Mutating a minibinder against a RelE/StbE family toxin

The target is a bacterial addiction module toxin of the RelE/StbE family, with the sequence: MHIISIKMLREFWQKHPEAEGVLREWHSVVEHAEFSDFNHVRTMFNSADYVPPYTIFDVGGNNYRLVVIVRYRFKKVFVHKVMTHREYDDWNKLYRKGKG

The starting design is an 80-residue minibinder with the sequence: SAAARRAAMLELNLARMELQHQVDESERHLKEGAKRGLGPGATPELRSHARTRDEARPKLARLEKYLAGNPDYREYMRNQ

A model of the two together, with the target as the first chain:
Amino acid sequence: MHIISIKMLREFWQKHPEAEGVLREWHSVVEHAEFSDFNHVRTMFNSADYVPPYTIFDVGGNNYRLVVIVRYRFKKVFVHKVMTHREYDDWNKLYRKGKG
Amino acid sequence: SAAARRAAMLELNLARMELQHQVDESERHLKEGAKRGLGPGATPELRSHARTRDEARPKLARLEKYLAGNPDYREYMRNQ
Repeated sequence: MHIISIKMLREFWQKHPEAEGVLREWHSVVEHAEFSDFNHVRTMFNSADYVPPYTIFDVGGNNYRLVVIVRYRFKKVFVHKVMTHREYDDWNKLYRKGKG
Repeated sequence: SAAARRAAMLELNLARMELQHQVDESERHLKEGAKRGLGPGATPELRSHARTRDEARPKLARLEKYLAGNPDYREYMRNQ
């Protein structure tokens, strides 16, 4: 997949240095993968979730969340947010409330 | 419809993200070449990055200007 973009990951691990290794690993795995659909994503990332239009990845055990949009036809992954678990819980509450 | 407007704003935001990525990556490669004393025309790879930068920058600027003045985009971004 073509990832847009590693800059979002770098900006996050500059603030959270402990996240660099797991985010680099996620980026490497996804960059070399070709996902056909969400079921294919789940075979590689069994904790991945789908909250339309977003795909959510757990990284670093349960410490971090990657909120992305996957364009399967175009083989692109758009990084929307990189968050701690707590930031994700707060965002998810507001997102579900505001999604009308 | 509101759903159609939200879908259109999503597509425009993905287009903005892709253009921003093209600018950022092309500029990064050109900066690395410049640190080695190589100008944008020095190699086929650097010429390709310079072309990508020069094509993507004005497209990104026009799209960002349009989005900044668009109430539907402001609402879309507020709900993200």

The site lies largely on the target's strands, where hydrophobic I4, I69 and F78 are accompanied by H2, Y54, H80 and the positively charged R71 and K76. Target loops contribute S5 and P53, and a helix adds K7 and R10. The binder meets this surface mainly with its first helix. All structures and binding outcomes here come from computation, not measurement. Each candidate is made from and compared with the best design so far, called the reference, which is initially the starting design.

The first candidate carries E18R and H21V in the first helix. Binder E18 forms a salt bridge with target K76 and touches I4, while binder H21 hydrogen-bonds to target H2 and rests against I4 and S5. The predicted change in binding is a large decrease. The complex cannot be modelled reliably, so the new contacts are unknown. Arginine might repel target K76, but its effect cannot be separated from that of the valine.

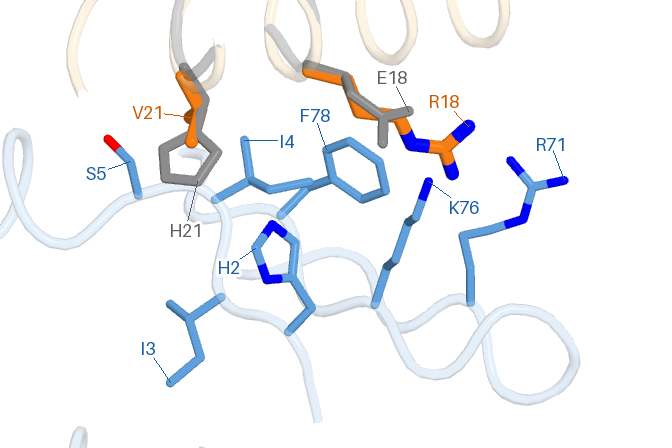
E18R and H21V overlaid on the reference pose near target H2, I4, S5 and K76, with old side chains gray, new ones orange and target residues blue. The close-ups each come from a single predicted structure, whose polar contacts are dashed; a bond that most other predictions lack is treated as absent in the text.

The next candidate pairs L14F with Y76E. Binder L14, in the first helix, lies against target I69, R71 and F78, and binder Y76, in the third, grazes target Y54. In short, the prediction is worse binding. F14 keeps the same partners, and E76 makes no lasting contact. Elsewhere, binder L10 loses target P53, although other contacts appear, including a salt bridge from binder E25 to target R10. The larger ring may shift the helix, but either mutation could be responsible.

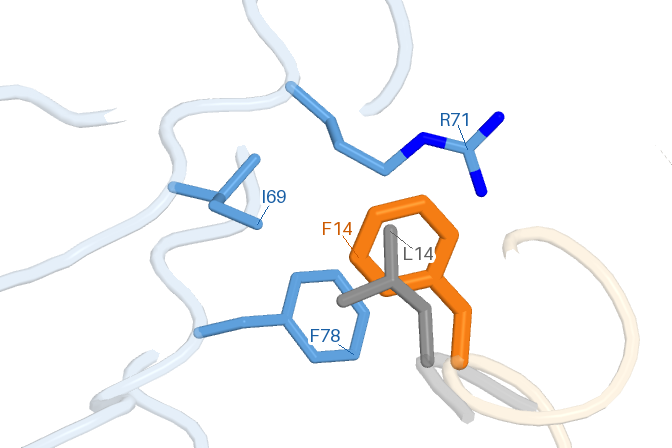
L14F beside target I69, R71 and F78.

L10H changes a first-helix leucine that touches target P53 and I69. Adding it to the binder is expected to make binding weaker. Histidine reaches both of the same residues, so the contacts alone do not explain the result. A polar ring may suit these nonpolar partners less well than leucine does.

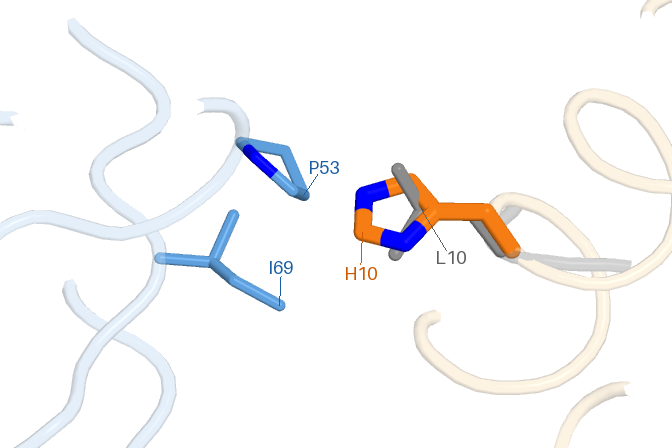
L10H beside target P53 and I69.

M17Y and Q80W come together. Binder M17 rests on target F78, and Q80, at the binder's tail, hydrogen-bonds to target Y54 and touches target H80. The computed effect on binding is a decrease. Y17 retains F78 and adds a hydrogen bond to target H80. W80 lies against target Y54 and H80 and makes a backbone hydrogen bond to target W91, but the bond to Y54 is gone. The added contacts may not repay that loss or the cost of fitting larger side chains.

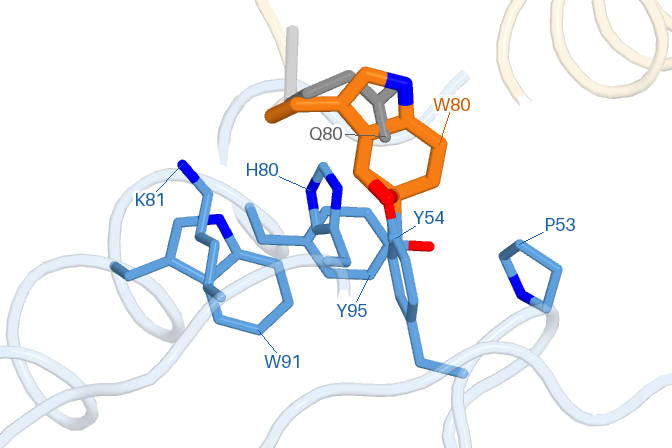
Q80W among target residues including Y54, H80 and W91.

L14V and M17F alter two binder residues that share target F78, with L14 also touching I69 and R71. The short version is that much worse binding is predicted. No dependable arrangement of the complex emerges. Valine is shorter than leucine and less favorable in a helix, while phenylalanine is more rigid than methionine, so either could spoil the fit around F78.

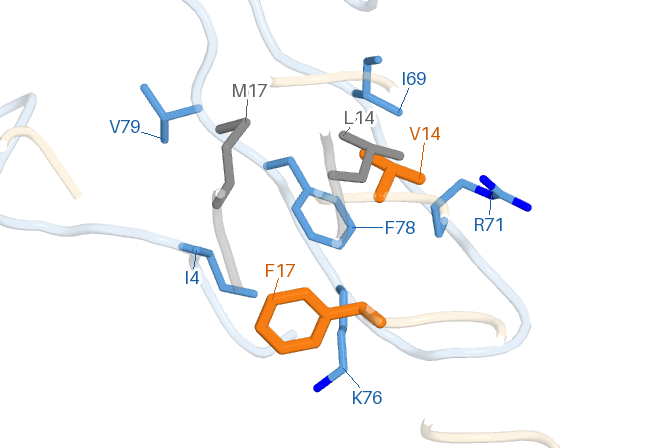
L14V and M17F near target I69, R71 and F78.

Y76L replaces the third-helix tyrosine that lightly brushes target Y54. This mutation is predicted to weaken binding, so the starting design remains the reference. Leucine makes no persistent contact with the target. The tyrosine's small contact may matter, or its ring may support the binder's own structure.

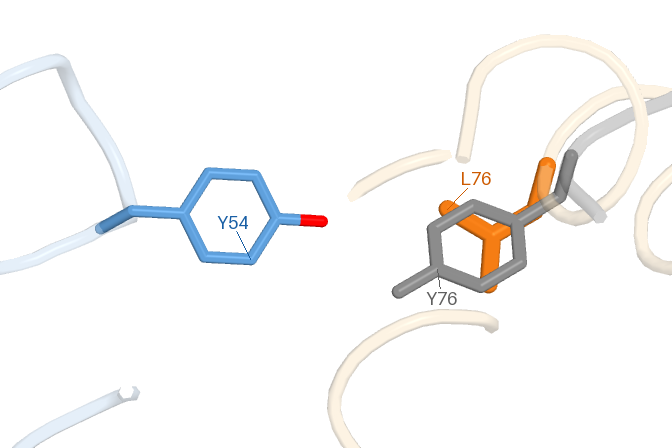
Y76L with target Y54.

R28Y changes a first-helix arginine that sits close to target R10. The predicted change in binding is an increase, and this candidate becomes the reference. Y28 lies against R10, which also gains a salt bridge from binder E25. At the tail, binder Q80 trades its contact with target H80 for a backbone hydrogen bond to W91. The likely benefit is that repulsion between positive charges gives way to an aromatic ring, a good packing partner for arginine.

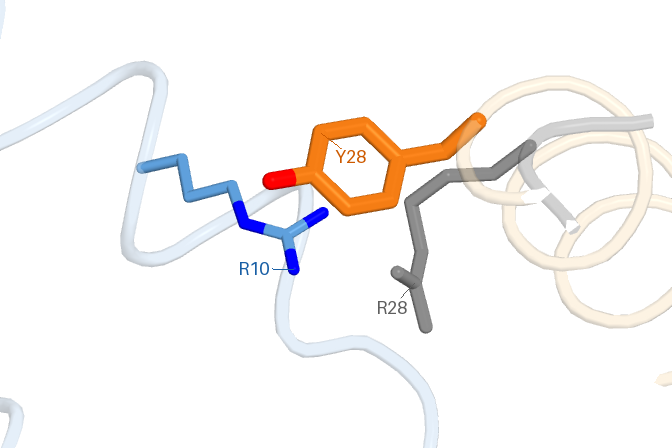
R28Y beside target R10.

L19I and L63F fall in the first and second helices, where neither leucine has a regular target partner. In brief, better binding is predicted, and both mutations join R28Y in the reference. The new side chains also stay off the target, and binder Q80 loses its bond to target W91, so the contacts do not explain the gain. Improved packing within the binder is one possibility.

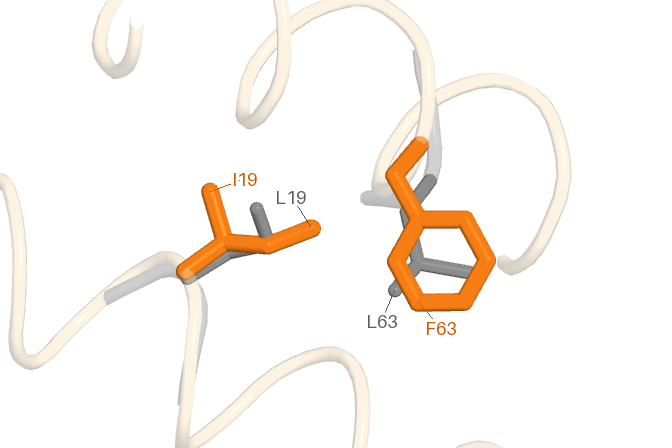
L19I and L63F, with no target residue near enough to draw.

H21S is combined with E64L. Binder H21 now rests against target I4 and S5, whereas E64, in the second helix, has no stable target contact. Adding the pair is expected to make binding tighter, and both are carried forward. S21 only skims I4 and S5, and L64 does not engage the target. A small residue at 21 might ease crowding, or leucine at 64 might stabilize the binder, but neither mutation is tested alone.

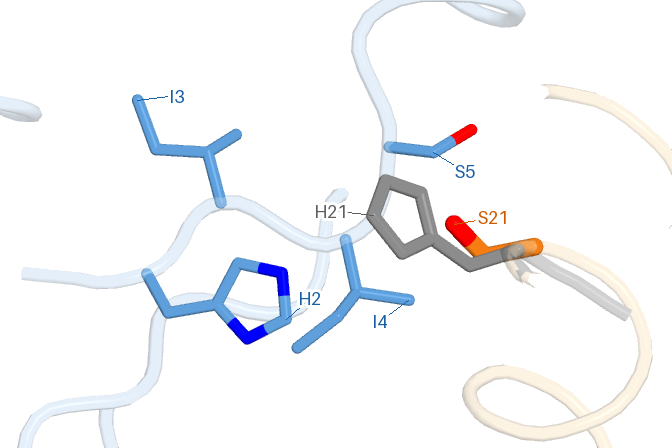
H21S beside target H2, I3, I4 and S5.

Y28D puts a negative charge in place of the binder tyrosine lying against target R10. The computed effect is a decrease in binding. Despite its opposite charge, D28 hardly reaches R10. Binder E25 also loses its salt bridge to R10, and packing is lost between binder L14 and target R71 and between binder D24 and target K7. Aspartate seems too short to replace the surface that the ring provides.

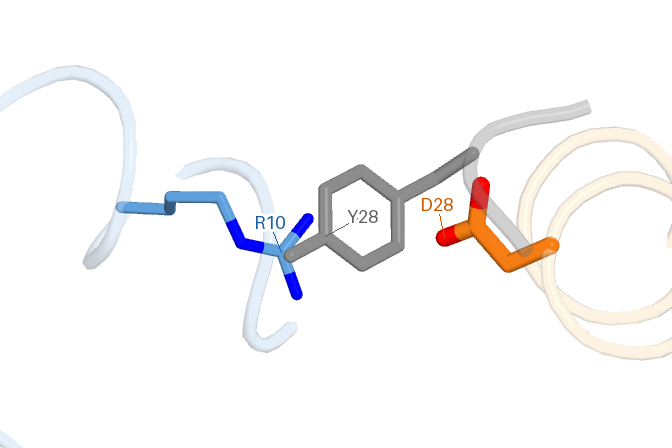
Y28D beside target R10.

L14E changes the binder leucine seated against target I69, R71 and F78. Put briefly, the prediction is far worse binding. E14 keeps F78 and forms a salt bridge with R71, but it loses I69, and binder E11 loses its own bridge to R71. The candidate apparently just exchanges one salt bridge for another while placing a charge on a hydrophobic patch.

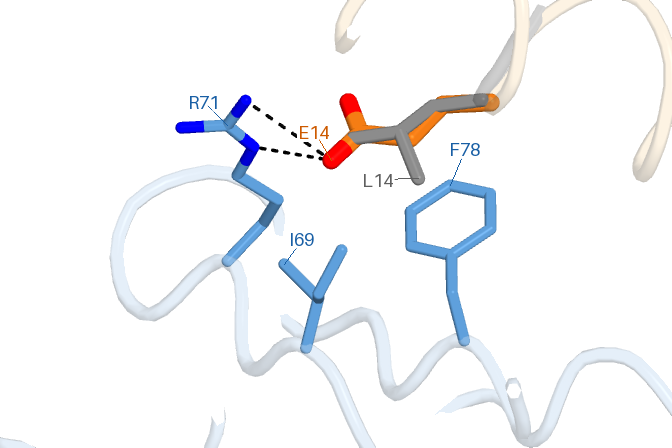
L14E beside target I69, R71 and F78.

E11D shortens the first-helix glutamate that pairs with target R71. This mutation is expected to leave binding about the same, and the reference keeps E11. D11 preserves the salt bridge, which suggests that charge matters more than exact length here.

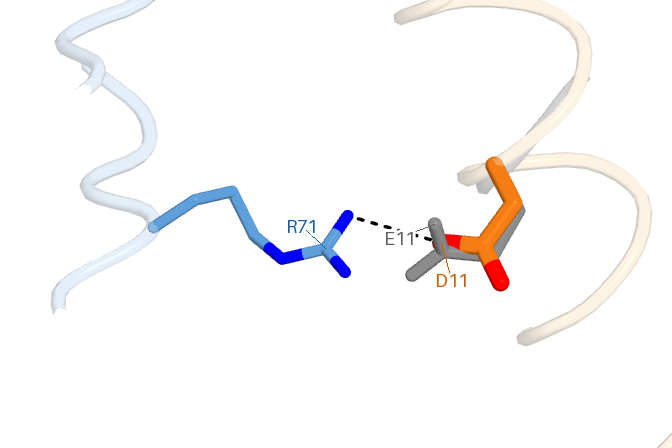
E11D beside target R71.

Y28R restores the original arginine where the binder's tyrosine meets target R10. The predicted change in binding is a large decrease. R28 still lies against R10, but it brings two positive charges together again. Repulsion is the probable cause, and because the rest of the binder has changed since R28Y was adopted, the preference for tyrosine appears to hold in both backgrounds.

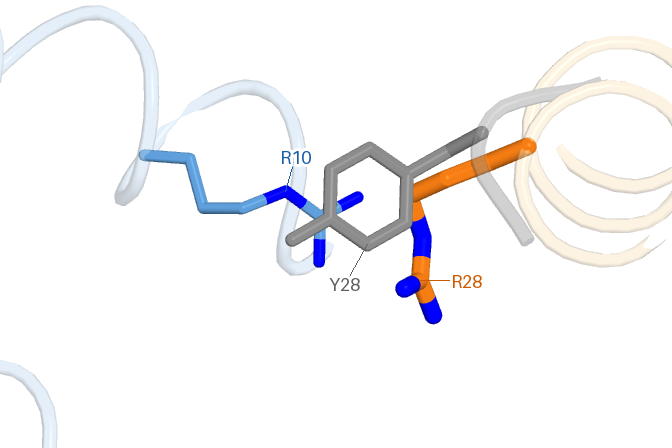
Y28R beside target R10.

M17E and E25A both fall in the first helix, where M17 touches target F78 and E25 forms a salt bridge with target R10. The short version for this pair is much worse predicted binding. The binder cannot be placed on the target with any certainty. Glutamate is plausibly a poor partner for F78, and alanine cannot form a salt bridge, but the share of each is unknown.

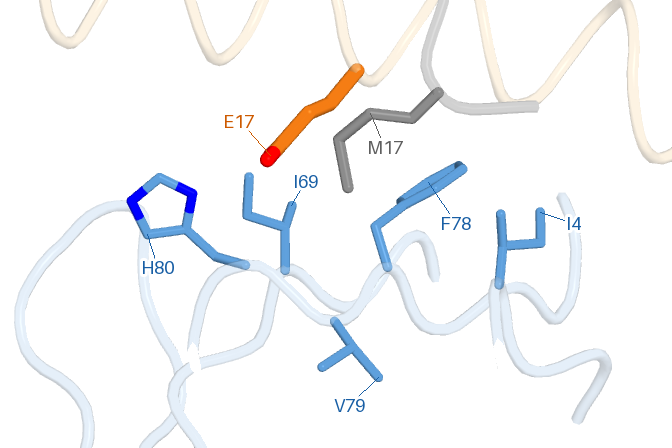
M17E near target I4, I69, F78, V79 and H80.

Y28Q offers target R10 a neutral, polar side chain in place of the binder's tyrosine ring. Making this mutation is expected to weaken binding. Q28 has only glancing contact with R10. Together with the aspartate and arginine results, this suggests that avoiding a positive charge is only part of the tyrosine's value, and that its packing also counts.

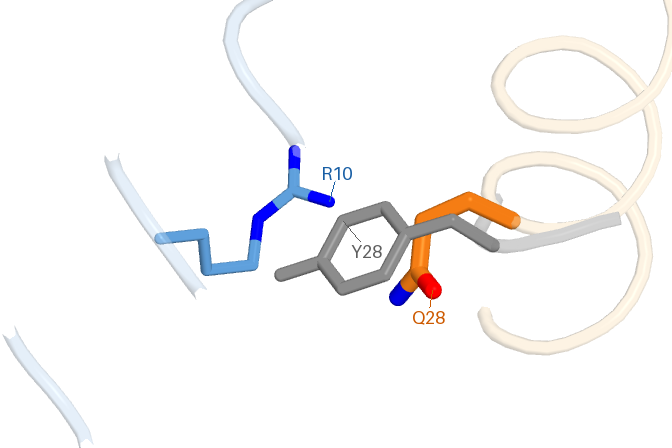
Y28Q beside target R10.

E18L and E25L replace the binder glutamates that form salt bridges with target K76 and R10, respectively. The computed effect on binding is a steep decrease. There is no trustworthy model of the complex from which to read contacts. Leucine suits a helix but cannot pair with a charge, so the loss of one or both bridges is a reasonable explanation.

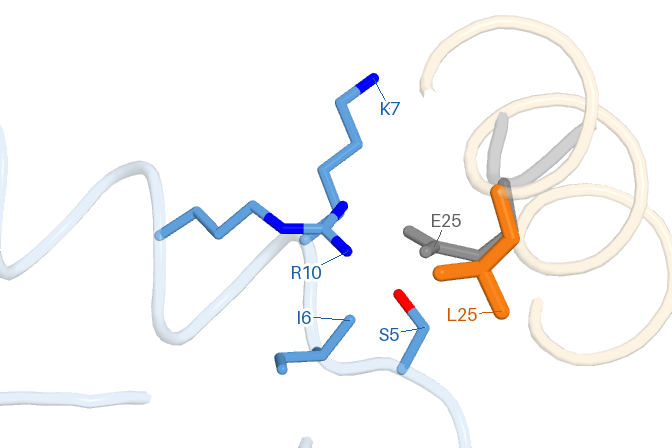
E25L overlaid on the reference pose near target S5, I6, K7 and R10.

E11W is paired with Y28D. Binder E11 forms a salt bridge with target R71, and binder Y28 lies against target R10. In short, far worse binding is predicted. W11 touches R71 without balancing its charge, and D28 scarcely meets R10. As with Y28D alone, binder L14 loses R71 and binder E25 loses its bridge to R10. The drop is larger than for Y28D alone, which suggests a further cost from replacing the acid at position 11.

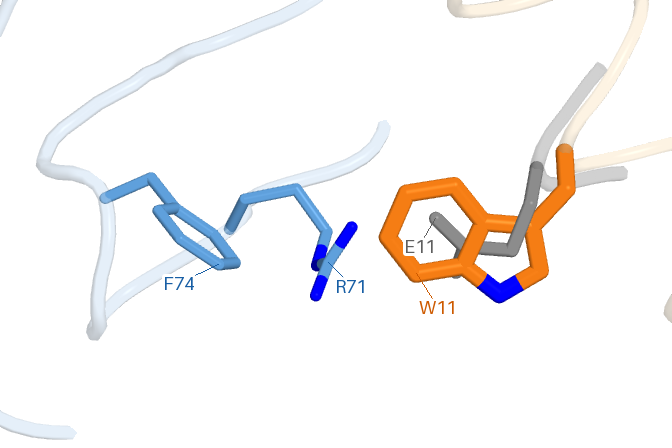
E11W beside target R71 and F74.

The best design overall carries L19I, H21S, R28Y, L63F and E64L. It is predicted to bind far better than the starting design, and its interface is modelled with confidence.

Its sequence is: SAAARRAAMLELNLARMEIQSQVDESEYHLKEGAKRGLGPGATPELRSHARTRDEARPKLARFLKYLAGNPDYREYMRNQ

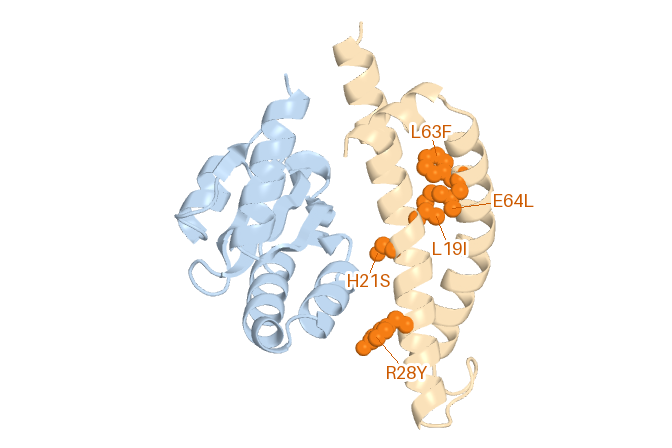
The final complex, with the target pale blue, the binder pale orange and the side chains that differ from the start as orange spheres.

Against this target, the predictions favor a helix that combines nonpolar packing with acidic partners for the surrounding positive charges. Binder L10 meets target P53, L14 covers I69, R71 and F78, and M17 adds to the packing on F78. Leucine is the best residue tried at 10 and 14. Methionine is the safest choice at 17, although it is only ever replaced alongside another mutation. Binder E11, E18, D24 and E25 pair with target R71, K76, K7 and R10, respectively. Aspartate serves about as well at 11, while the evidence for 18 and 25 comes from paired mutations, and 24 is untested.

The predictions also favor tyrosine at binder position 28 against target R10, and keeping binder Y76 and Q80, the latter hydrogen-bonded to target Y54. I19 with F63, and S21 with L64, are favored as pairs, for reasons the contacts leave open. The changes to avoid are polar or charged residues on the hydrophobic patch, removal of the acids that form salt bridges, and a short polar side chain or, above all, a positive charge at position 28.